Fitting a nanobody to the helical surface of a chemotaxis protein

A surface built from helices, with oily side chains lying among polar and acidic ones, poses a double problem. A binder has to shield the nonpolar groups from water without stranding the polar groups that it buries along with them. Here that surface belonged to a bacterial chemotaxis protein, and the binder was a nanobody of 116 residues. All the structures and binding effects described were predicted by computer, and none was measured in a laboratory.

Target sequence: MTDENRKIWERISSYAEEALKDIDPQKTQVSVQLDALRPVMNEIAAEKGMSLEDVFILYMDLASEAAVEAEAKFQAEMGEEGQGFSGRANSL

Starting nanobody: QLQLVESGGGLVQAGGSLRLSCTASGSDLNMGWFRQGPGKEREFVAVILNPDGDTYYVDSVKGRFTISRDNAKNTLYLQMNSLKSEDTAVYYCAAFYLFIPGKFYWGKGTRVTVSS

Predicted complex (target, then binder):
């Protein structure tokens, strides 16, 4: 992930943490969650010359990249904890 | 207990079609397809969001790929039409919480090879 993309990832993630703090994401429609994030996504869209949909797609790429990075780091440390991220998620 | 099992990959000629399936037990999460081509990073392909059912696609597959979900069977599908050599990749099923950092569950992947 480039430094610029990491800043975008962190900006959306930080905004979402505050904007969605009082909701249960499993019981709340995704359209409501996306509407709550519209301010930060519109700002990024304007800054980058992108549509709102393209900002969401960029976020999906960045979120998956962050998840792959986190899994790779966790696997490197697995021997110390005796559990892998994927193993725990898939074996319980 | 969340388990993701992909199937339906294989060898197909350019212009052909293939349908991927992913069974997901024990989950009502958002689901999507990601892919990793030779020597490339894993990239977003398509998502279907719960409970709204909204779908989003990367531009390179719009009009060719269709994501769908059968909630009664806990099965996610990707219908891939008009396949191109650029679509050659390992395709991963994913389940995830939207906007929770790094909380993805991945399948083991299914290989799709598109020959000319």
């Amino acid at each position: 992930m480039t430094d610029e993309n990491r800043k975008i990832w962190e900006r959306i993630s930080s905004y979402a943490e505050e904007a969605l703090k009082d909701i249960d994401p499993q019981k709340t429609q995704v359209s409501v969650q996306l509407d709550a994030l519209r301010p930060v996504m519109n700002e990024i869209a304007a800054e980058k010359g992108m549509s709102l949909e393209d900002v969401f797609i960029l976020y999906m790429d960045l979120a998956s990249e962050a998840a792959v990075e986190a899994e790779a780091k966790f696997q490197a440390e697995m021997g110390e904890e005796g559990q892998g991220f994927s193993g725990r998620a898939n074996s319980l | 207990q969340l388990q993701l099992v992909e199937s339906g990959g294989g060898l197909v000629q350019a212009g052909g079609s293939l349908r991927l399936s992913c069974t997901a037990s024990g989950s009502d999460l958002n689901m999507g397809w990601f892919r990793q081509g030779p020597g490339k990073e894993r990239e977003f392909v398509a998502v279907i969001l719960n409970p709204d059912g909204d779908t989003y696609y990367v531009d390179s597959v719009k009009g060719r790929f269709t994501i769908s979900r059968d909630n009664a069977k806990n099965t996610l599908y990707l219908q891939m039409n008009s396949l191109k050599s650029e679509d050659t990749a390992v395709y991963y099923c994913a389940a995830f919480y939207l906007f929770i950092p790094g909380k993805f569950y991945w399948g083991k992947g299914t290989r799709v090879t598109v020959s000319s």

Numbering runs sequentially along each chain and follows no antibody scheme. Residues belong to the nanobody unless assigned to the target. Each step applied a set of replacements to the running best and was judged against it.

The first step was F96I/G102M/F104Y. F96 had rested on target M60, G102 had grazed target A67, and F104 had covered target A63, S64 and A67. The set was predicted to be harmless but no real gain, so the starting design stayed. I96 still met target M60, M102 reached target Y59 and A63, and Y104 formed a hydrogen bond to the backbone of target M60. D52, however, lost its hydrogen bonds to the target backbone at V30 and S31, which may have cancelled the gains.

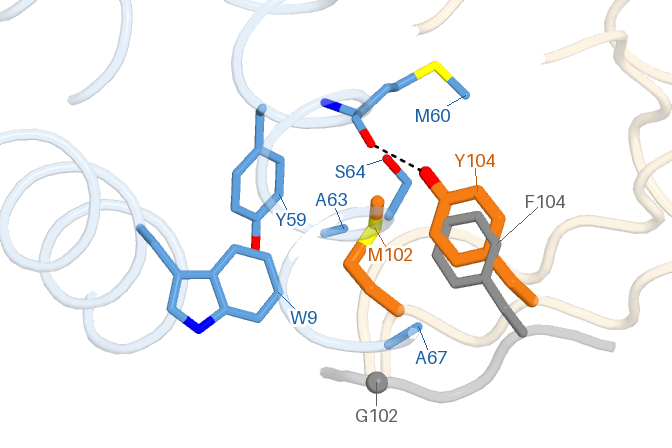
F104Y and G102M near target Y59, M60, A63 and S64, with old side chains in gray, new ones in orange and target residues in blue. Dashes in these pictures mark polar contacts in a single prediction; only those that persist from model to model count as bonds in the text.

Next came I100R/F104M, replacing an isoleucine that only brushed target P25 and the ring that lay over target A63, S64 and A67. The pair was predicted to stabilize the complex and became the running best. R100 lay against target L20 and P25 and made hydrogen bonds to target Q33 and the backbone of target I23, while M104 kept target A63. Arginine probably suited this mixed patch because it has a nonpolar stem for packing and a polar tip for donating hydrogen bonds.

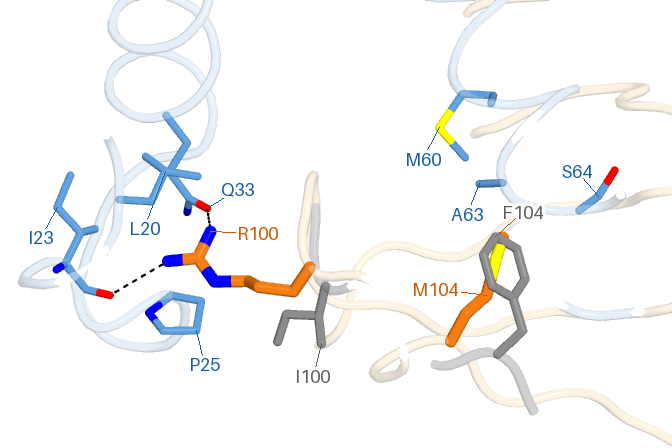
I100R and F104M with target L20, I23, P25, Q33 and A63.

In F99I/R100W/P101W, that arginine was exchanged along with its neighbors. F99 had occupied a nonpolar pocket lined by target L20, L34, L37, M41, F56 and Y59, and P101 had touched target W9. The step was predicted to be harmful and was dropped. The nanobody shifted, leaving I99 against target A16, L20 and P25, and W100 without arginine's hydrogen bonds. W101 spread over target W9, Y59, M60 and A63, but this apparently did not repay the withdrawal from the pocket.

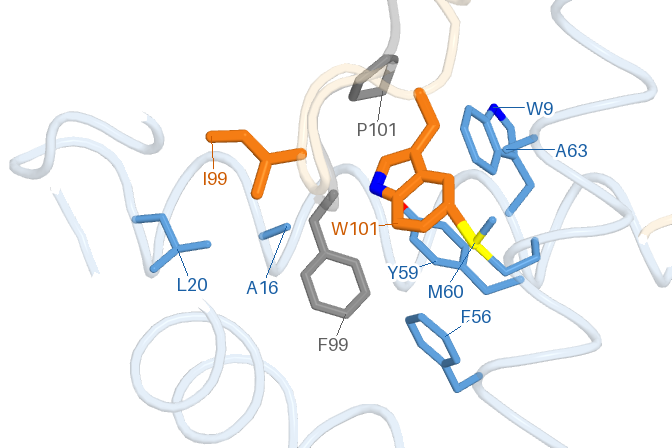
F99I and P101W among target W9, A16, L20, Y59 and M60.

The fourth step, F99L/P101A/K103D, again replaced the pocket phenylalanine and the proline on target W9, together with a lysine that had no lasting contact. It was predicted to be helpful, and all three replacements were carried forward. In a shifted pose, L99 nestled among target A16, A19, L20, I23, Q33 and L37, A101 met target Y59, and D103 formed a salt bridge with target R88. The backbones of L98 and L99 gained hydrogen bonds to target Y59 and Q33, respectively. Smaller side chains may have let the loop settle more snugly, though no single replacement could be credited.

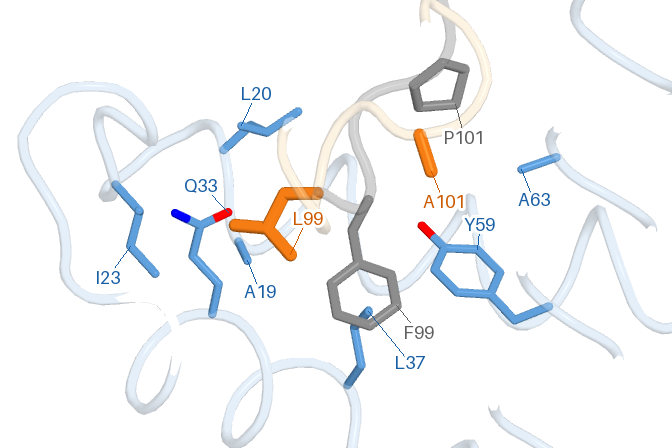
F99L and P101A with target A19, L20, I23, Q33, L37 and Y59.

L99F/A101P/D103F then exchanged the leucine in the pocket, the alanine on target Y59 and the aspartate paired with target R88. Predicted to destabilize the complex, it was set aside. The pose moved, F99 and P101 resumed their former contacts, and both the salt bridge and the bond from L98 to target Y59 vanished. This reversal supported the idea that these positions together governed how the loop sat.

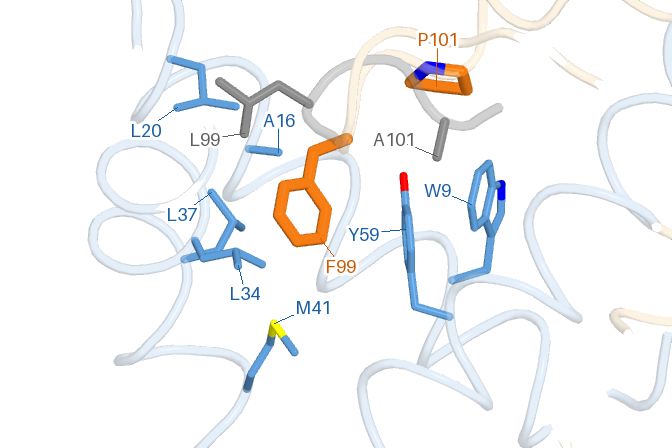
L99F and A101P beside target W9, L34, L37, M41 and Y59.

The sixth step was Y56W/L99Y. Y56 had lain against target E53 and F56, and L99 had held its pocket. The prediction was that the pair would be harmful, and the running best stood. W56 kept the same partners, but Y99 retained only target L20. A rigid ring with a polar hydroxyl probably fitted the largely nonpolar pocket less well than leucine.

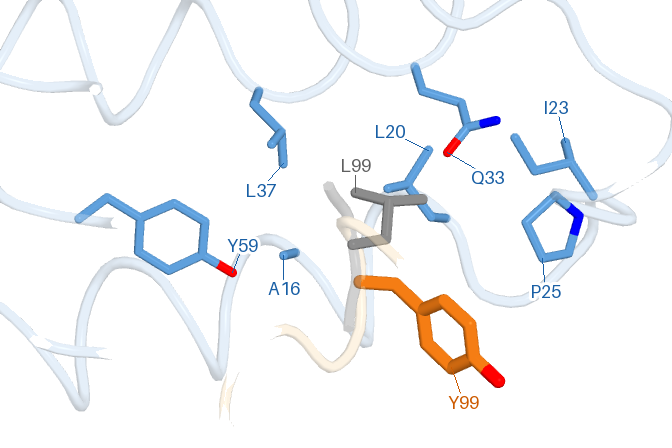
L99Y with target A16, L20, I23, Q33 and L37.

A101K/M104Y altered the alanine on target Y59 and the methionine on target A63 and S64. It was predicted to destabilize the complex severely and was discarded. Although Y104 added target A67, K101 merely skimmed target W9, and the shifted nanobody lost packing at V47, L98 and L99. A long, charged side chain was probably hard to accommodate where a methyl group had sat.

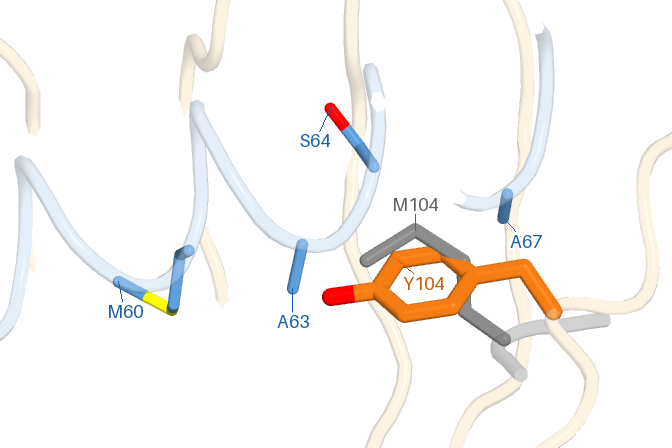
M104Y beside target M60, A63, S64 and A67.

The eighth step, L29Y/N50W, involved a leucine with no persistent target contact and an asparagine just within reach of target V30. These replacements were predicted to be helpful and entered the running best. Y29 still had no partner on the target, and W50 only brushed target V30, so the contacts did not explain the gain.

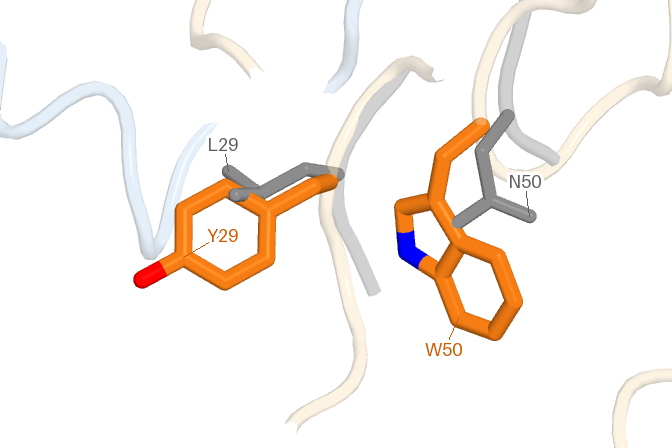
N50W and L29Y, with no target residue near enough to be drawn.

V47W/Y56F/L98I changed three residues that all touched target F56. Y56 also met target E53, and L98 reached target Q33, L34, L37 and Y59. The combination was predicted to be very harmful and was not kept. I98 preserved the backbone hydrogen bonds but packed against only target Q33 and L34. W47 turned to target M60, the new phenylalanine scarcely reached target E53, and K62 lost its salt bridge to that glutamate. All three positions had let go of target F56, a plausible cause of the loss.

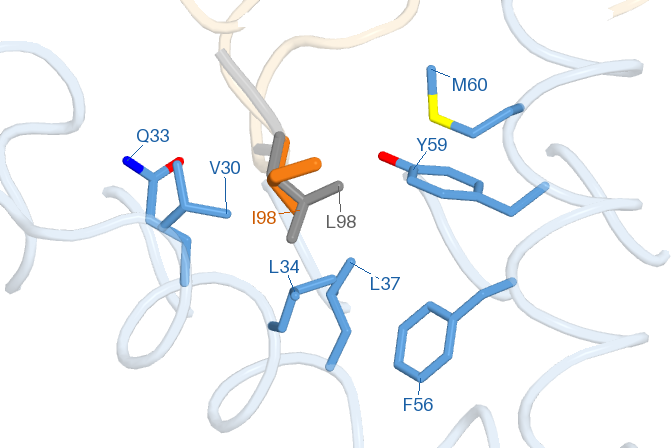
L98I among target Q33, L34, L37, F56 and Y59.

Before the tenth step, R100I/A101V/Y105K, R100 leaned on target L20, A101 touched target Y59, and Y105 grazed target A89. The replacements were predicted to destabilize the complex greatly, leaving the running best in place. I100 kept target L20, V101 added target W9 and A63, and K105 found no steady partner. M104 meanwhile lost target A63 and S64, and L99 lost target A19, suggesting that even valine's modest bulk might have displaced its neighbors.

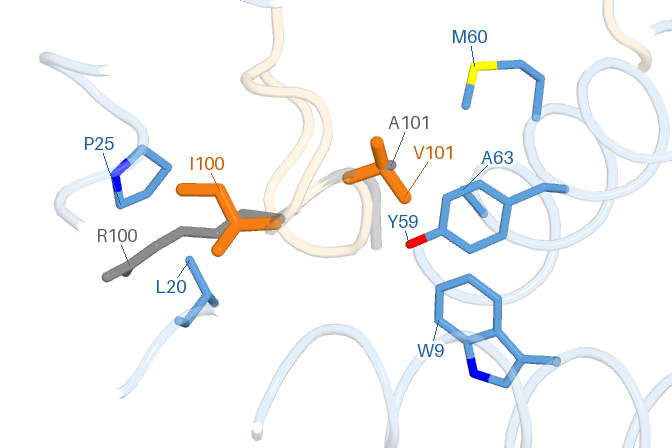
A101V and R100I with target W9, L20, Y59 and A63.

F96W/Y105A replaced the ring on target M60 and the tyrosine at the edge of target A89. This step was predicted to be strongly harmful and was rejected. W96 still lay on target M60 and A105 rested on target A89, so the contacts offered no explanation. Disturbed packing within the nanobody was one possibility.

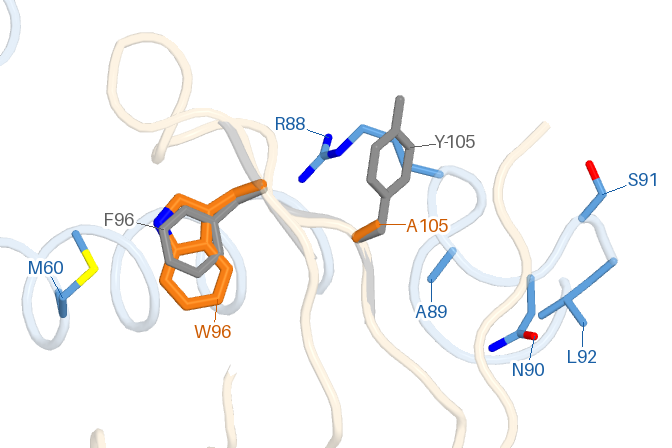
Y105A and F96W near target M60, R88 and A89.

In the twelfth step, Y97M/A101D, the outgoing tyrosine had covered target P25 and Q26, and the alanine had sat on target Y59. A large destabilization of the complex was predicted, and neither replacement was retained. The pose changed, M97 kept target Q26 and made a backbone hydrogen bond to target Q33, and D101 hardly reached target W9. L98 lost target L34 and F56. As with lysine, a charge at 101 may have unseated the loop.

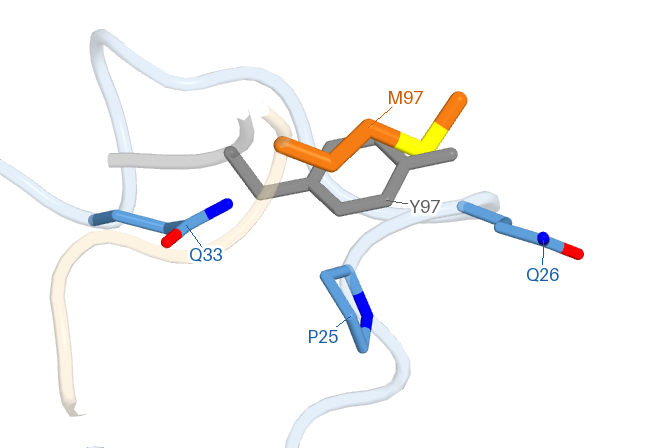
Y97M with target P25, Q26 and Q33.

Y56S/L99F/R100N exchanged the tyrosine on target E53 and F56, the pocket leucine, and the arginine on target L20. It was predicted to be very harmful and went no further. S56 formed a hydrogen bond to target E53 but gave up the ring's packing, and N100 only grazed target P25. F99 made broad nonpolar contact, reaching target I12 and M41, yet the loop's backbone bonds to target Q33 disappeared. Broad packing apparently could not make up for these losses.

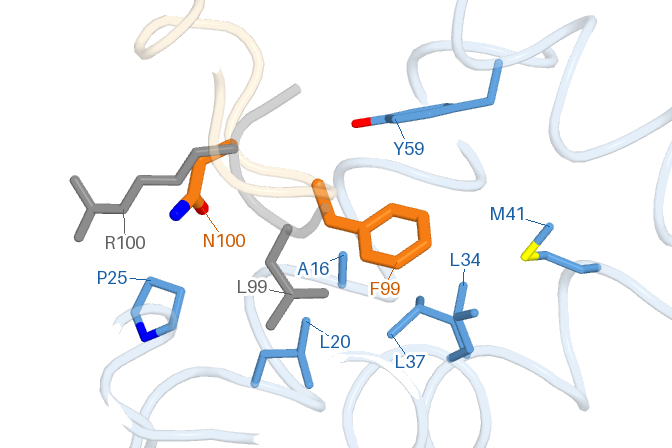
L99F and R100N among target L20, P25, L34, L37 and M41.

The fourteenth step, D28G/D54S/R100S, removed two aspartates that had no regular target contact and the arginine resting on target L20. The set was predicted to destabilize the complex, so it was left behind. G28 and S54 remained clear of the target, and S100 scarcely reached target L20. Losing arginine's long stem was a likely cost, even though Y97 gained a hydrogen bond to target Q26.

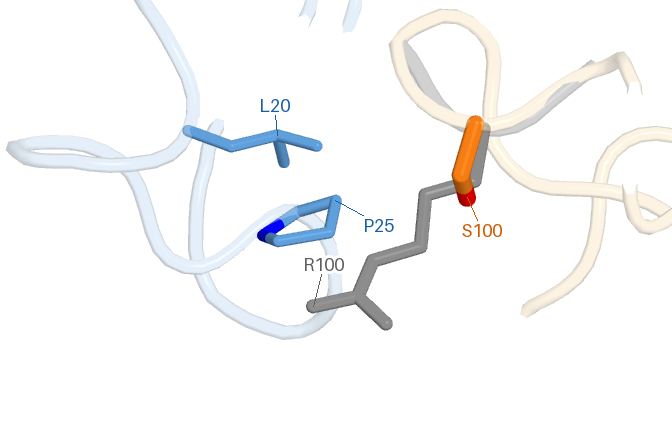
R100S beside target L20 and P25.

P51G/D52E/D54S followed. Of the outgoing residues, only D52 had touched the target, and only faintly, at target V30. The step was predicted to stabilize the complex and gave a new running best. None of the new residues made a lasting contact, so the interface did not account for the result, although glycine may have relaxed this loop. D54S had now appeared in both a loss and a gain, and its own effect remained unknown.

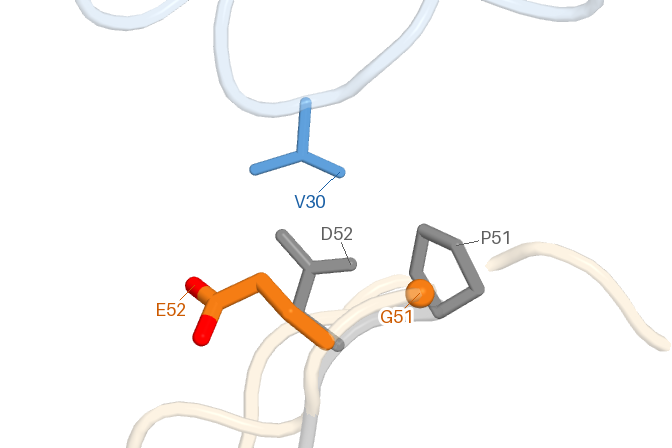
D52E and P51G near target V30.

The sixteenth step was Y56F/L99I/Y105W. Y56 had been on target E53 and F56, L99 in its pocket, and Y105 by now free of the target. The changes were predicted to be highly harmful and were dropped. The new phenylalanine kept tyrosine's partners and W105 found none, but I99 held only target L20 and P25 and lacked the backbone bond to target Q33. Isoleucine matches leucine in size but branches nearer the backbone, so shape probably mattered here.

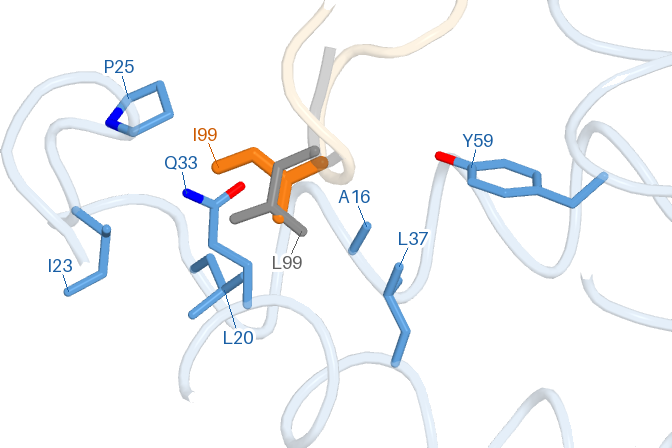
L99I with target A16, L20, I23, P25 and Q33.

W50V/L98Y/L99M replaced the tryptophan that skimmed target V30, the leucine on target Q33, L34 and F56, and the pocket leucine. It was predicted to destabilize the complex greatly and was not adopted. V50 settled on target V30, Y98 moved to target P25, and M99 took over the former partners of L98. The loop seemed to have slipped by one residue, abandoning most of the contacts that L99 had made.

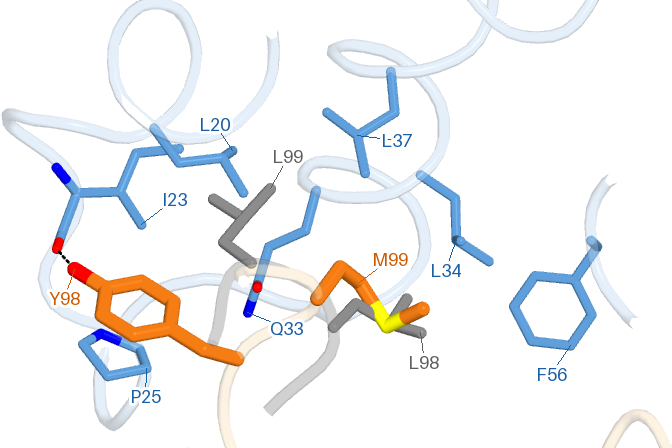
L99M and L98Y among target P25, Q33, L34 and F56.

In L49V/L98M/M104L, the outgoing L49 had touched target V30, L98 had held target Q33, L34 and F56, and M104 had covered target A63 and S64. The step was predicted to be severely harmful and was discarded. The nanobody could not be placed reliably on the target, so there were no new contacts from which to infer a cause.

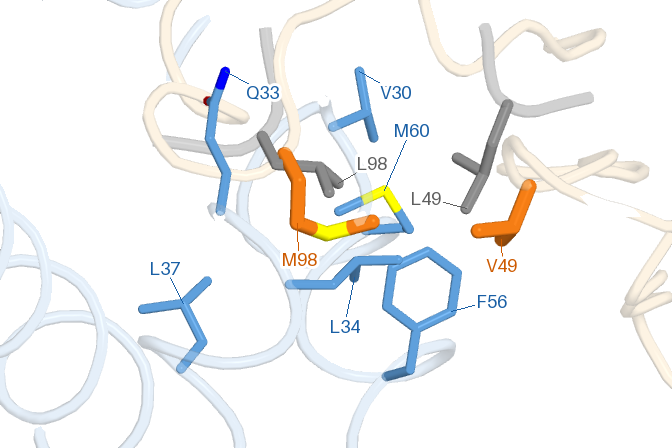
L98M and L49V with target V30, Q33, L34 and F56.

The best design overall was therefore the product of the fifteenth step, carrying L29Y/N50W/P51G/D52E/D54S/F99L/I100R/P101A/K103D/F104M. Together these replacements were predicted to stabilize the complex greatly relative to the start, and the interface was modelled with confidence.

Final nanobody: QLQLVESGGGLVQAGGSLRLSCTASGSDYNMGWFRQGPGKEREFVAVILWGEGSTYYVDSVKGRFTISRDNAKNTLYLQMNSLKSEDTAVYYCAAFYLLRAGDMYWGKGTRVTVSS

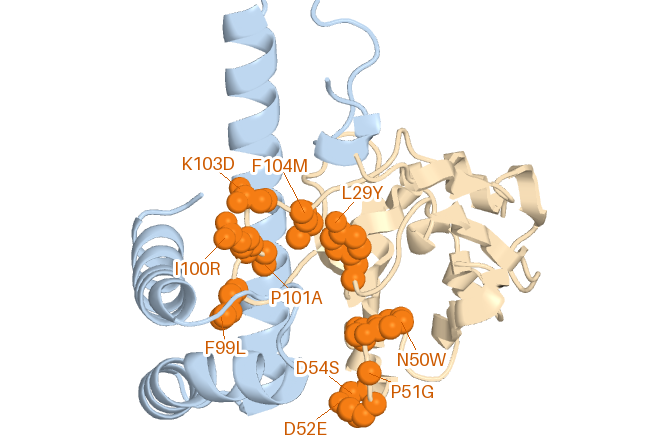
The whole final complex, with the target in pale blue, the nanobody in pale orange and the side chains that differ from the start as orange spheres.

For this target, the predictions favored a closely fitted loop at positions 98 to 101. Leucine at 98 covered target L34 and F56, leucine at 99 filled the pocket around target A16, L20, I23 and L37, and their backbones bonded to target Y59 and Q33. Arginine at 100 lay along target L20, and a small, neutral alanine at 101 sat against target Y59. Around this loop, F34, F44, F96, M104 and W106 supplied nonpolar cover for the target helix from I57 to A67. Y97 rested on target P25 and Q26, V47 and Y56 shared target F56, and K62 paired with target E53. The salt bridge from D103 did not persist in the final model, and the gains involving positions 29, 50 to 52 and 54 had no explanation in the contacts.

The predictions disfavored sets that replaced either leucine, even with its isomer, put bulk or charge at 101, or removed R100, Y56 or Y105. Because replacements always came in groups, these preferences were inferences from recurring patterns. They pointed toward side chains that fitted the nonpolar surface while leaving the loop backbone within reach of its polar partners.